The surface covered by this antibody Fv was made of two helical stretches, a short piece of strand and a glycine-rich loop with exposed backbone. It belonged to an N-acetyltransferase from Actinomycetota, and the sequence used may be just one domain of that protein. Nothing here was measured: the structures and the binding outcomes are all predictions.

Target sequence: MSQQITDNAGQGRYEIREDGALAGFAEYRLDAGSIVFTHTEVDPAFEGKGVGSALARGALDDVRSRDLSVVPQCPFIKAWIDRHPDYQDLLA

Starting Fv: VH: QVQLVQSGAEVKKPGASVKVSCKGSGYNFTEGYIHWVRQAPGQRLEWIGEIDTRSGDTKYNQKFKGRVTLTVDISASTAYMELSSLRSEDTAVYYCARYDFDPWFFILDIWGQGTLVTVSS VL: DVVMTQSPLSLPVTPGEPASISCRSSQSLVNSYGYTYLNWYLQKPGQSPQLLIYGASNRASGVPDRFSGSGSGTDFTLKISRVEAEDVGVYYCMQDLYPPYTFGQGTKVEIK

In silico complex, binder last:
């Protein structure tokens, strides 16, 4: 399975694709040195395959590479960070 | 088809160790956690611990402090649970289960078939 | 540790009739964003547990609509609107908010 995570800055969201098909996204806005995650979706056809976790990890890894901090207004991103202590240093 | 397949039943003497394997297939093994749960005869299910299959980070139930070790072999898509200093009360069926982090699933959704470990002298 | 208490512990039922199982937690299972960390499992004789309900009220994939979950905070209920022969086994509630994650005692459902 070919998995690709990209930042769609034009739509303000990280996207995850599985074999070219859009499988999910994490919407955000940028706010003065922070990225604010607002909403996350996974397409029902891709549920149960770890797509949401891969999206969260890939997005947060990219955020770290940009030296941004995270405001997780999205319930999924917040819960994911709560369960991954090595990402908690990103919190604004 | 997403599945977890565990190693076969074990018979051990008190004081020995046991290592149970759990091989995942049908999904990206490095996304999520593998949890270990046991069930002694006639008893409720009991959580042992969890391992992040990408990083190897672990969290253990303090009841098992110092006796349990969880590991992964990413290249084999296999998680392991080793329980040392076995006692007769460790006789149980040991399950592995996948913890899914999709936006709609924060749950142990797929379970292995279980591995009976019998500890007797 | 969060204590999970089920009632009843034994539930003989007549096929075609409803069944109801109660689960109570010693702490609230709702996190700061509103998700409820309460799950229901069925363990059929000789099998591993299978997920029925997650997040207190959501049916897992493939679970018949005769199963429903409800409740909030600390008080939860699993209902089977019409019990069938294949529904026999032990039902567990389980919380996965506060480690160590804990299960209820189980409710054995059997046909009488």

Residues are numbered sequentially along each chain, without an antibody numbering scheme, and those of the binder are marked VH or VL. At the start, CDR-H3 spanned the site from the target's strand at Val42, past the loop at Glu47 and Gly48, to the helix carrying Phe76 and Arg83. CDR-H1 and CDR-H2 met the other helix around Ser53 and Arg57, while VL lay against the target's Pro75 and Arg83.

The first step was VH W104Y, at a CDR-H3 tryptophan that rested against the target's Glu47. What it produced was tighter predicted binding, and it was carried forward. The tyrosine kept the Glu47 contact and added a hydrogen bond to the backbone of target Val42. Its advantage probably lay in offering an aromatic face together with a hydroxyl that could reach the strand.

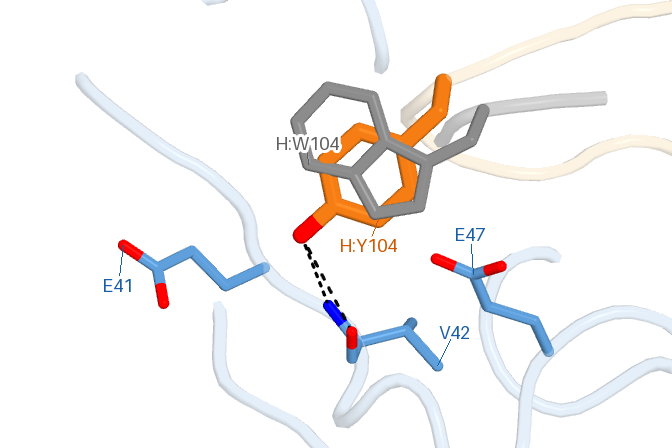
VH W104Y beside target Glu41, Val42 and Glu47, with the old side chain in gray, the new one in orange and the target's residues in blue. Only one of the repeated predictions is pictured each time, with dashes for its possible hydrogen bonds; some don't hold up in repeat predictions, and the text doesn't count them.

Next door, VH F105I replaced a phenylalanine that only grazed target Glu47 and Gly48. The computed verdict was unfavorable, and the phenylalanine stayed. Isoleucine still brushed Glu47, and VH Asp102 even gained hydrogen bonds to the target backbone at Gly48 and Gly52, so the contacts did not explain the loss.

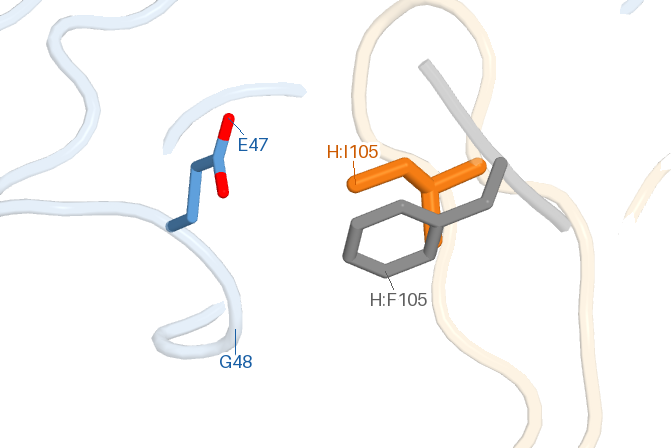
VH F105I near target Glu47 and Gly48.

VH G26E + Y99H changed a glycine lying lightly against target Lys49 and a tyrosine that both leaned on target Arg83 and hydrogen-bonded to it. Predicted binding worsened greatly, and the pair was dropped. The complex could not be modelled with confidence. The shorter histidine may have fallen short of Arg83, or the loop may have needed glycine's backbone freedom.

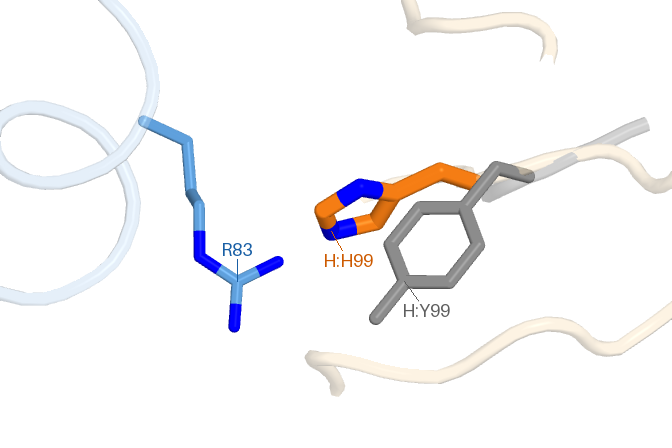
VH Y99H with target Arg83.

The fourth step was VH D102G + VH F105I + VL Y37L. The aspartate sat near the like charge of target Glu47, the phenylalanine skimmed Glu47 and Gly48, and the tyrosine just reached Ala79 and Arg83. Together the substitutions yielded a looser predicted binder than the best design so far and were set aside. No reliable pose emerged, so the loss could not be traced to any one of them.

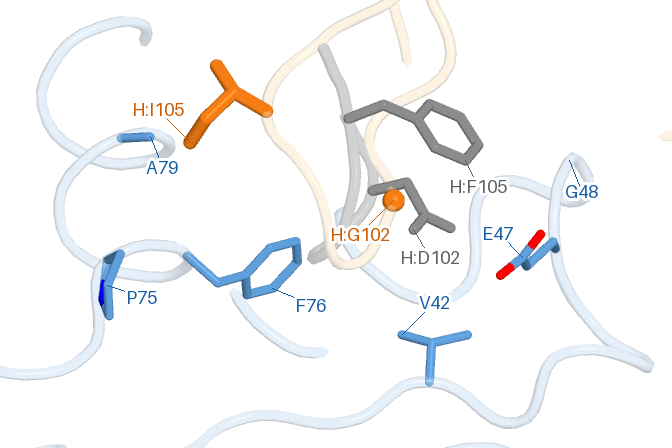
VH D102G + F105I among target Val42, Glu47, Gly48, Pro75, Phe76 and Ala79.

The binder was then changed by VH N28H + D100N. The asparagine in CDR-H1 had a main-chain hydrogen bond with target Lys49, and the aspartate made glancing contact with Gly48 and Gly50. What followed was an enhancement of predicted binding, and both were kept. VH His28 preserved the main-chain bond, added hydrogen bonds to target Gln3 and Glu18, and settled against Met1, Glu18 and Gly50. VH Asn100 touched as little as its predecessor, although nearby VH Asp102 exchanged its closeness to Glu47 for a bond to the Gly48 backbone. The imidazole's wider footprint was an attractive explanation, but removing a negative charge near the loop bearing Glu47 could also have helped.

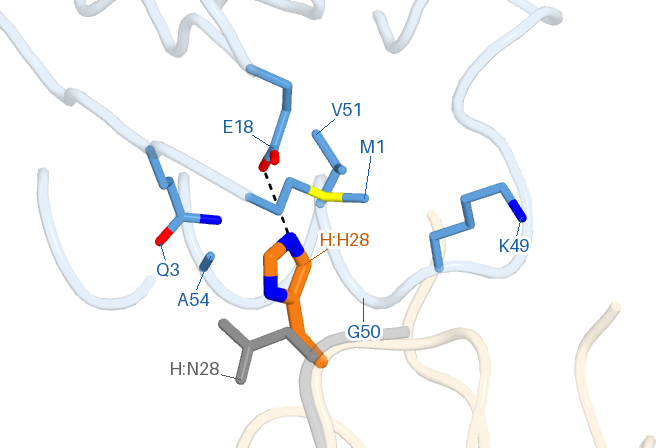
VH N28H with target Met1, Gln3, Glu18, Lys49 and Gly50.

VH D52E lengthened a CDR-H2 aspartate that had been in marginal contact with target His84. It produced weaker binding in the model and was not retained. The glutamate did form a salt bridge with target Arg57, but VH Glu31 lost its backbone hydrogen bond to Ser53, VH Tyr33 its packing against His84, and VH Phe106 its packing against Trp80. Accommodating the longer side chain apparently cost more than the ion pair returned.

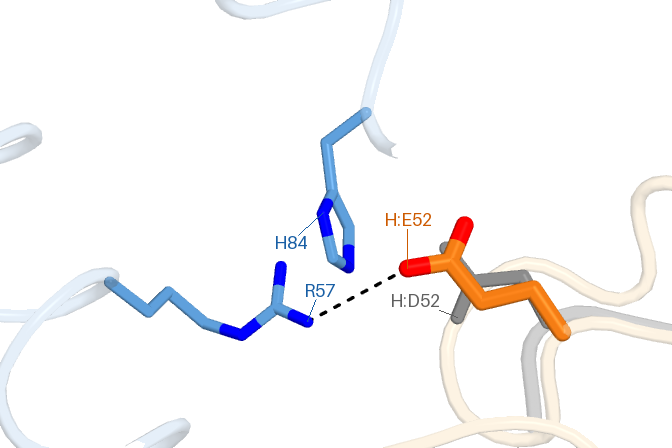
VH D52E with target Arg57 and His84.

VH D52E + Y104W combined that substitution near His84 with a return to tryptophan, where tyrosine had been bonding to the target's Val42 backbone and resting on Glu47. The predicted verdict was unfavorable, leaving the best design so far unchanged. The Arg57 salt bridge reappeared with the same losses around it, and tryptophan kept only the Glu47 contact. Since D52E was harmful alone, the cost of the missing Val42 bond could not be separated out.

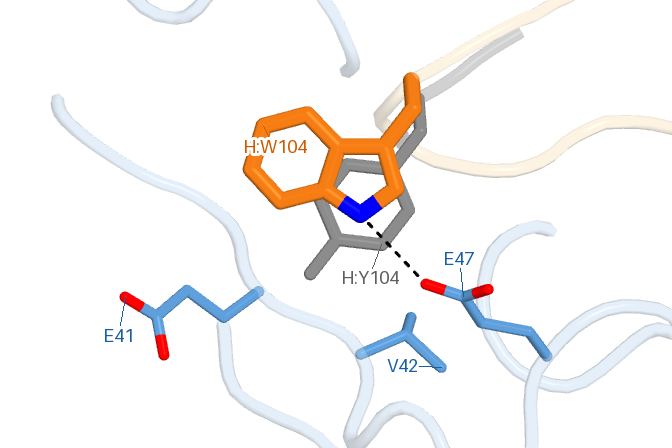
VH Y104W beside target Glu41, Val42 and Glu47.

In the eighth step, VH F105I was made on a design in which the phenylalanine had no persistent contact with the target. Computed binding held about steady, and the substitution was not taken up. Isoleucine found no lasting contact either, and the only gain was VH Glu31 lying against target Arg57. A side chain away from the interface plausibly had little to offer here.

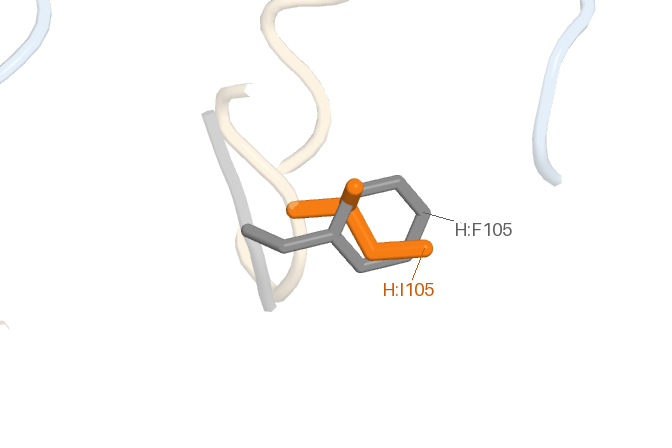
VH F105I, with no target residue near enough to be drawn.

VH T53P + D102G + I107T came next. Of the old residues, only the aspartate engaged the target steadily, through a hydrogen bond to the Gly48 backbone. The combination yielded a tighter predicted binder and became the best design so far. VH Pro53 and Thr107 made no regular contact, VH Gly102 merely grazed target Phe76, and packing was lost between VH Tyr99 and Arg83 and between VL Tyr35 and Ala79. The contacts therefore did not account for the gain. Removing an acid near target Glu47, or altering the loops' preferred shapes, might have done so.

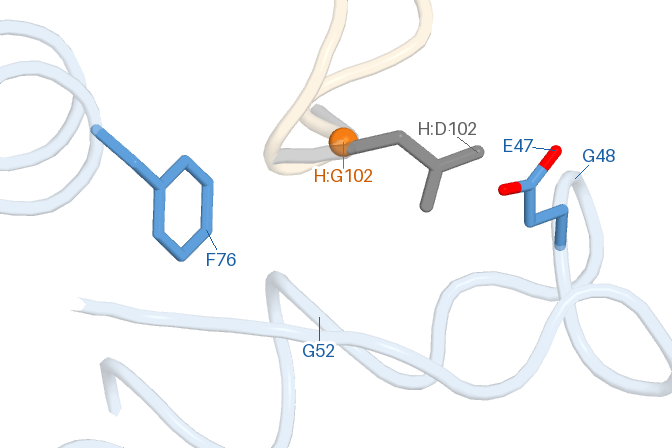
VH D102G with target Glu47, Gly48, Gly52 and Phe76.

That design was changed by VH H28N + P103R. The histidine had been hydrogen-bonding to target Gln3, Glu18 and the Lys49 backbone, while the proline nestled against Val42 and Phe76. A severe impairment of predicted binding followed, and neither was kept. There was no trustworthy pose to inspect. Asparagine had been compatible with a well-defined complex earlier, which cast suspicion on placing a long, charged arginine against a hydrophobic patch, though losing the histidine's bonds may have contributed.

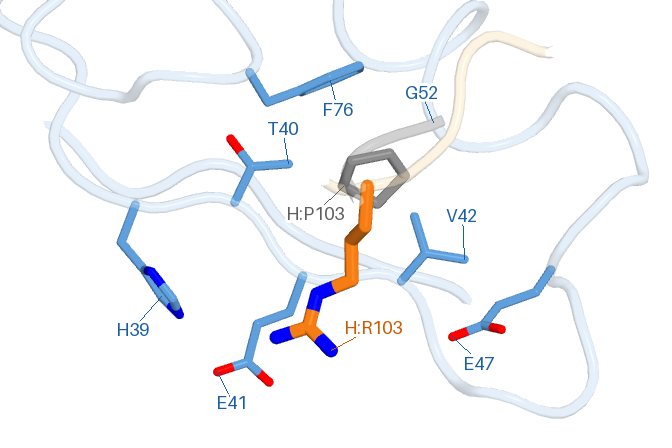
VH P103R, laid onto the earlier design's pose, with target Thr40, Glu41, Val42, Glu47 and Phe76.

VH F106S replaced a ring that lay across target Phe76, Ala79, Trp80 and Arg83. The result was weaker computed binding, so phenylalanine remained. Serine made no stable contact, and new packing by VH His28 on target Gln3 and VH Tyr104 on Val42 did not compensate. A small polar side chain presumably left this largely nonpolar helix face uncovered.

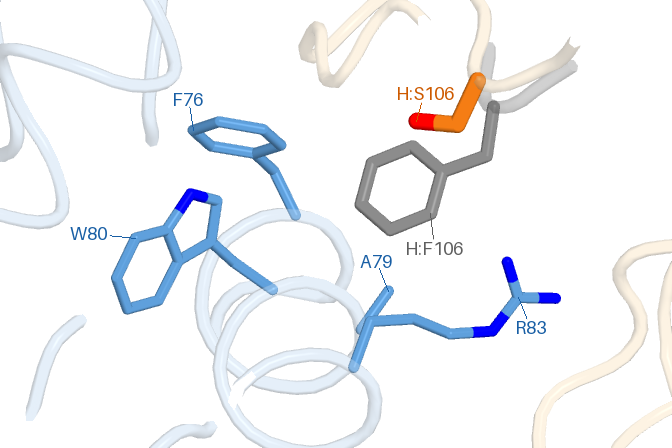
VH F106S facing target Phe76, Ala79, Trp80 and Arg83.

The twelfth step, VH F105I + VL Y37L, involved a phenylalanine with no steady target contact and a tyrosine at the fringe of target Ala79 and Arg83. The predicted verdict was strongly favorable, and both were carried forward. The isoleucine stayed clear of the target and the leucine only brushed Arg83, but VH Tyr104 now packed against Val42 and VL Tyr35 against Pro75. The benefit may thus have been indirect, with neighbouring residues seating better. Both substitutions had been part of the unsuccessful fourth step, along with the since-adopted VH D102G, so their effect appeared to depend on the rest of the binder.

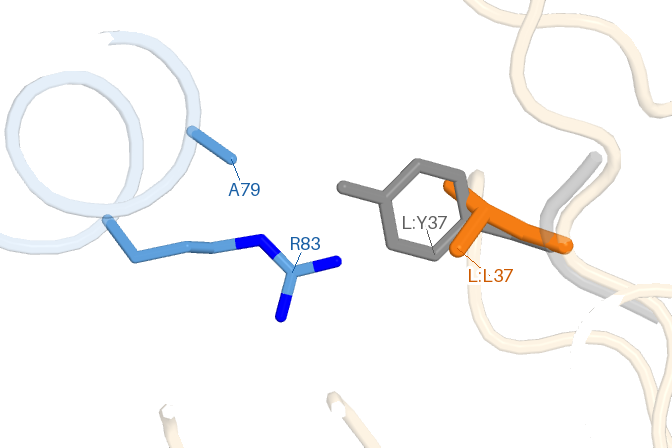
VL Y37L near target Ala79 and Arg83.

VH E31H + P103V altered the proline on target Val42 and Phe76, along with a glutamate that lay against Gly50, Ser53 and Ala54, hydrogen-bonded to Ser53 and formed a salt bridge with Arg57. Modelled binding worsened sharply, and the pair was discarded. The Fv could not be placed reliably. Histidine could hardly replace a carboxylate opposite arginine, and valine, though hydrophobic, lacked proline's backbone constraint; either might have been responsible.

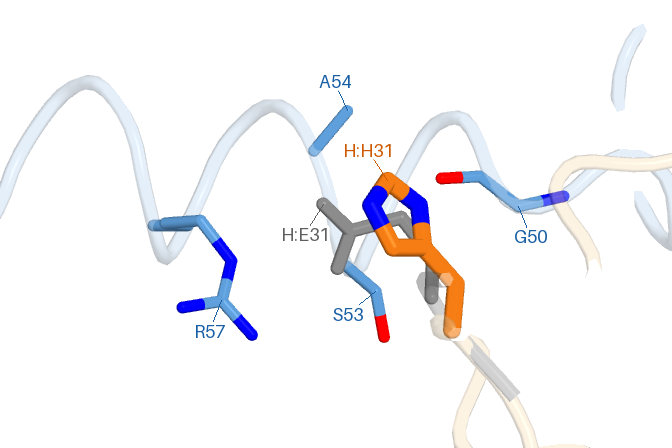
VH E31H with target Gly50, Ser53, Ala54 and Arg57.

VH Y99D + P103W exchanged the tyrosine bonded to target Arg83 and the same proline against Val42 and Phe76. This yielded a far looser predicted binder, which went no further. With no dependable structure, the reasons remained guesses: aspartate may have been too short to reach Arg83 despite its complementary charge, and tryptophan too bulky for the proline's niche.

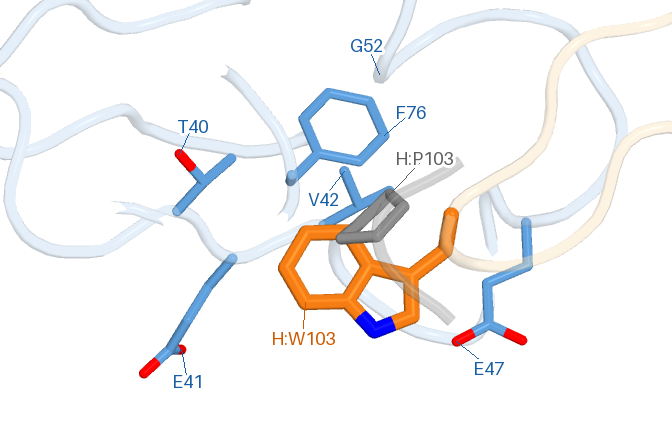
VH P103W among target Thr40, Glu41, Val42, Glu47, Gly52 and Phe76.

The binder was next changed by VH Y33Q + R54I. The tyrosine bonded to the backbone of target Arg83 and rested on His84, and the arginine lay against target Arg57 despite their like charges. A large impairment followed in the prediction, and both old residues stayed. No convincing pose was found. Any relief of charge repulsion was apparently outweighed, perhaps by losing the tyrosine's ring and hydroxyl.

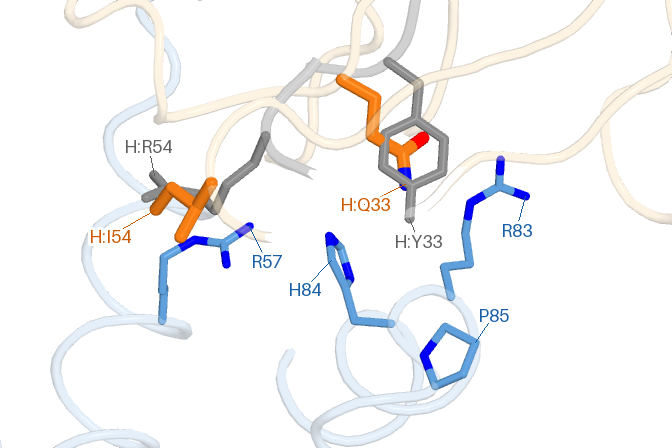
VH Y33Q + R54I with target Arg57, Arg83, His84 and Pro85.

VH E31T + VH N100L + VL Y33W replaced the glutamate that held target Ser53 and Arg57, an asparagine skimming Gly48 and Gly50, and a tyrosine leaning on Lys78. They produced much weaker predicted binding and were rejected. The binding geometry was left uncertain. As in the thirteenth step, removal of the carboxylate facing Arg57 was a plausible cause, but it again came with other changes.

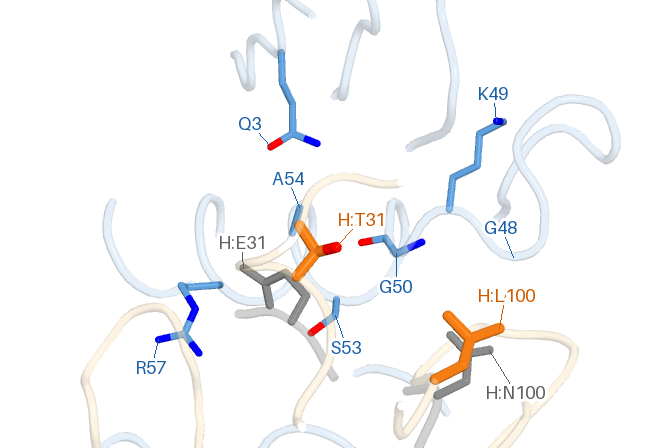
VH E31T + N100L with target Gly48, Lys49, Gly50, Ser53, Ala54 and Arg57.

VH R54I + F106L changed the arginine beside target Arg57 and the phenylalanine spanning Phe76, Ala79, Trp80 and Arg83. The computed verdict was strongly unfavorable, and the best design so far stood. Isoleucine still packed against Arg57, now without repulsion, but leucine scarcely reached Ala79, and VL Asp96 lost its backbone hydrogen bond to Arg83. Given the earlier serine result, the missing ring probably mattered, although R54I was never tested alone and could have shared the blame.

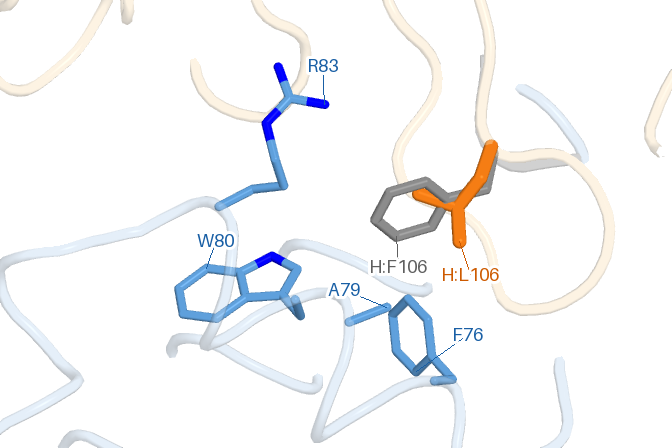
VH F106L facing target Phe76, Ala79, Trp80 and Arg83.

VH Y104G removed the side chain that bonded to the target's Val42 backbone and lay against Val42 and Glu47. Predicted binding worsened greatly, and tyrosine was retained. Glycine made no sustained contact, and the bond from VL Asp96 to target Arg83 disappeared as well. This suggested that the tyrosine both gripped the strand and helped to position the Fv across the site.

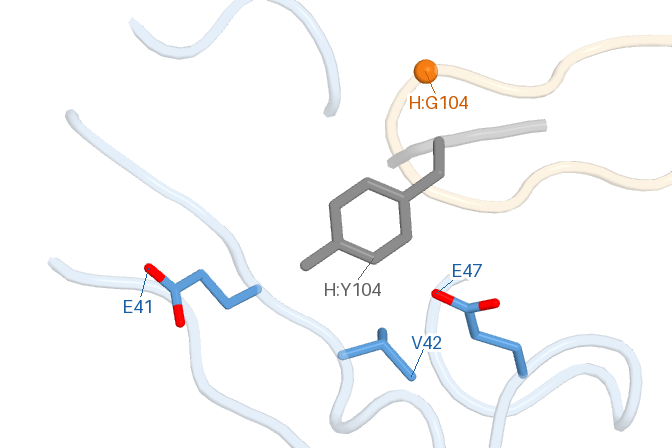
VH Y104G beside target Glu41, Val42 and Glu47.

The best design overall came from the twelfth step and was predicted to bind far better than the start, with a confidently modelled interface. It carried VH N28H + T53P + D100N + D102G + W104Y + F105I + I107T and VL Y37L.

Final Fv: VH: QVQLVQSGAEVKKPGASVKVSCKGSGYHFTEGYIHWVRQAPGQRLEWIGEIDPRSGDTKYNQKFKGRVTLTVDISASTAYMELSSLRSEDTAVYYCARYNFGPYIFTLDIWGQGTLVTVSS VL: DVVMTQSPLSLPVTPGEPASISCRSSQSLVNSYGYTLLNWYLQKPGQSPQLLIYGASNRASGVPDRFSGSGSGTDFTLKISRVEAEDVGVYYCMQDLYPPYTFGQGTKVEIK

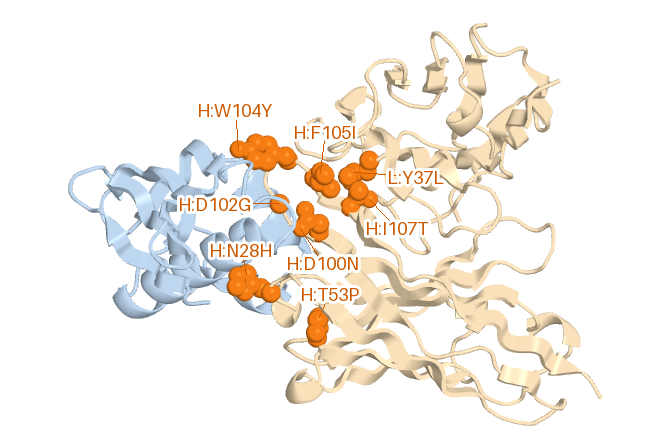
The whole final complex, with the target in pale blue, the binder in pale orange and the side chains that differ from the start as orange spheres.

On this target, the predictions most clearly favored aromatic side chains in CDR-H3. At VH 104, tyrosine, whose hydroxyl could reach the target's Val42 backbone, did better than tryptophan or glycine. At VH 106 they favored phenylalanine, covering the helix face from Phe76 to Arg83. Less directly, because the evidence came from combined substitutions, they favored a compact proline at VH 103 against Val42 and Phe76, a glutamate at VH 31 for Ser53 and Arg57, a histidine at VH 28 for Gln3 and Glu18, and tyrosines at VH 33 and 99 around Arg83 and His84. Neutral residues at VH 100 and 102 and aliphatic ones at VH 105 and VL 37 belonged to the best combination, though several of these also appeared in losing designs.

The predictions argued against shrinking the aromatic anchors, against combinations that replaced VH Pro103 or Glu31, and against lengthening VH Asp52 for a salt bridge that came at the expense of established contacts.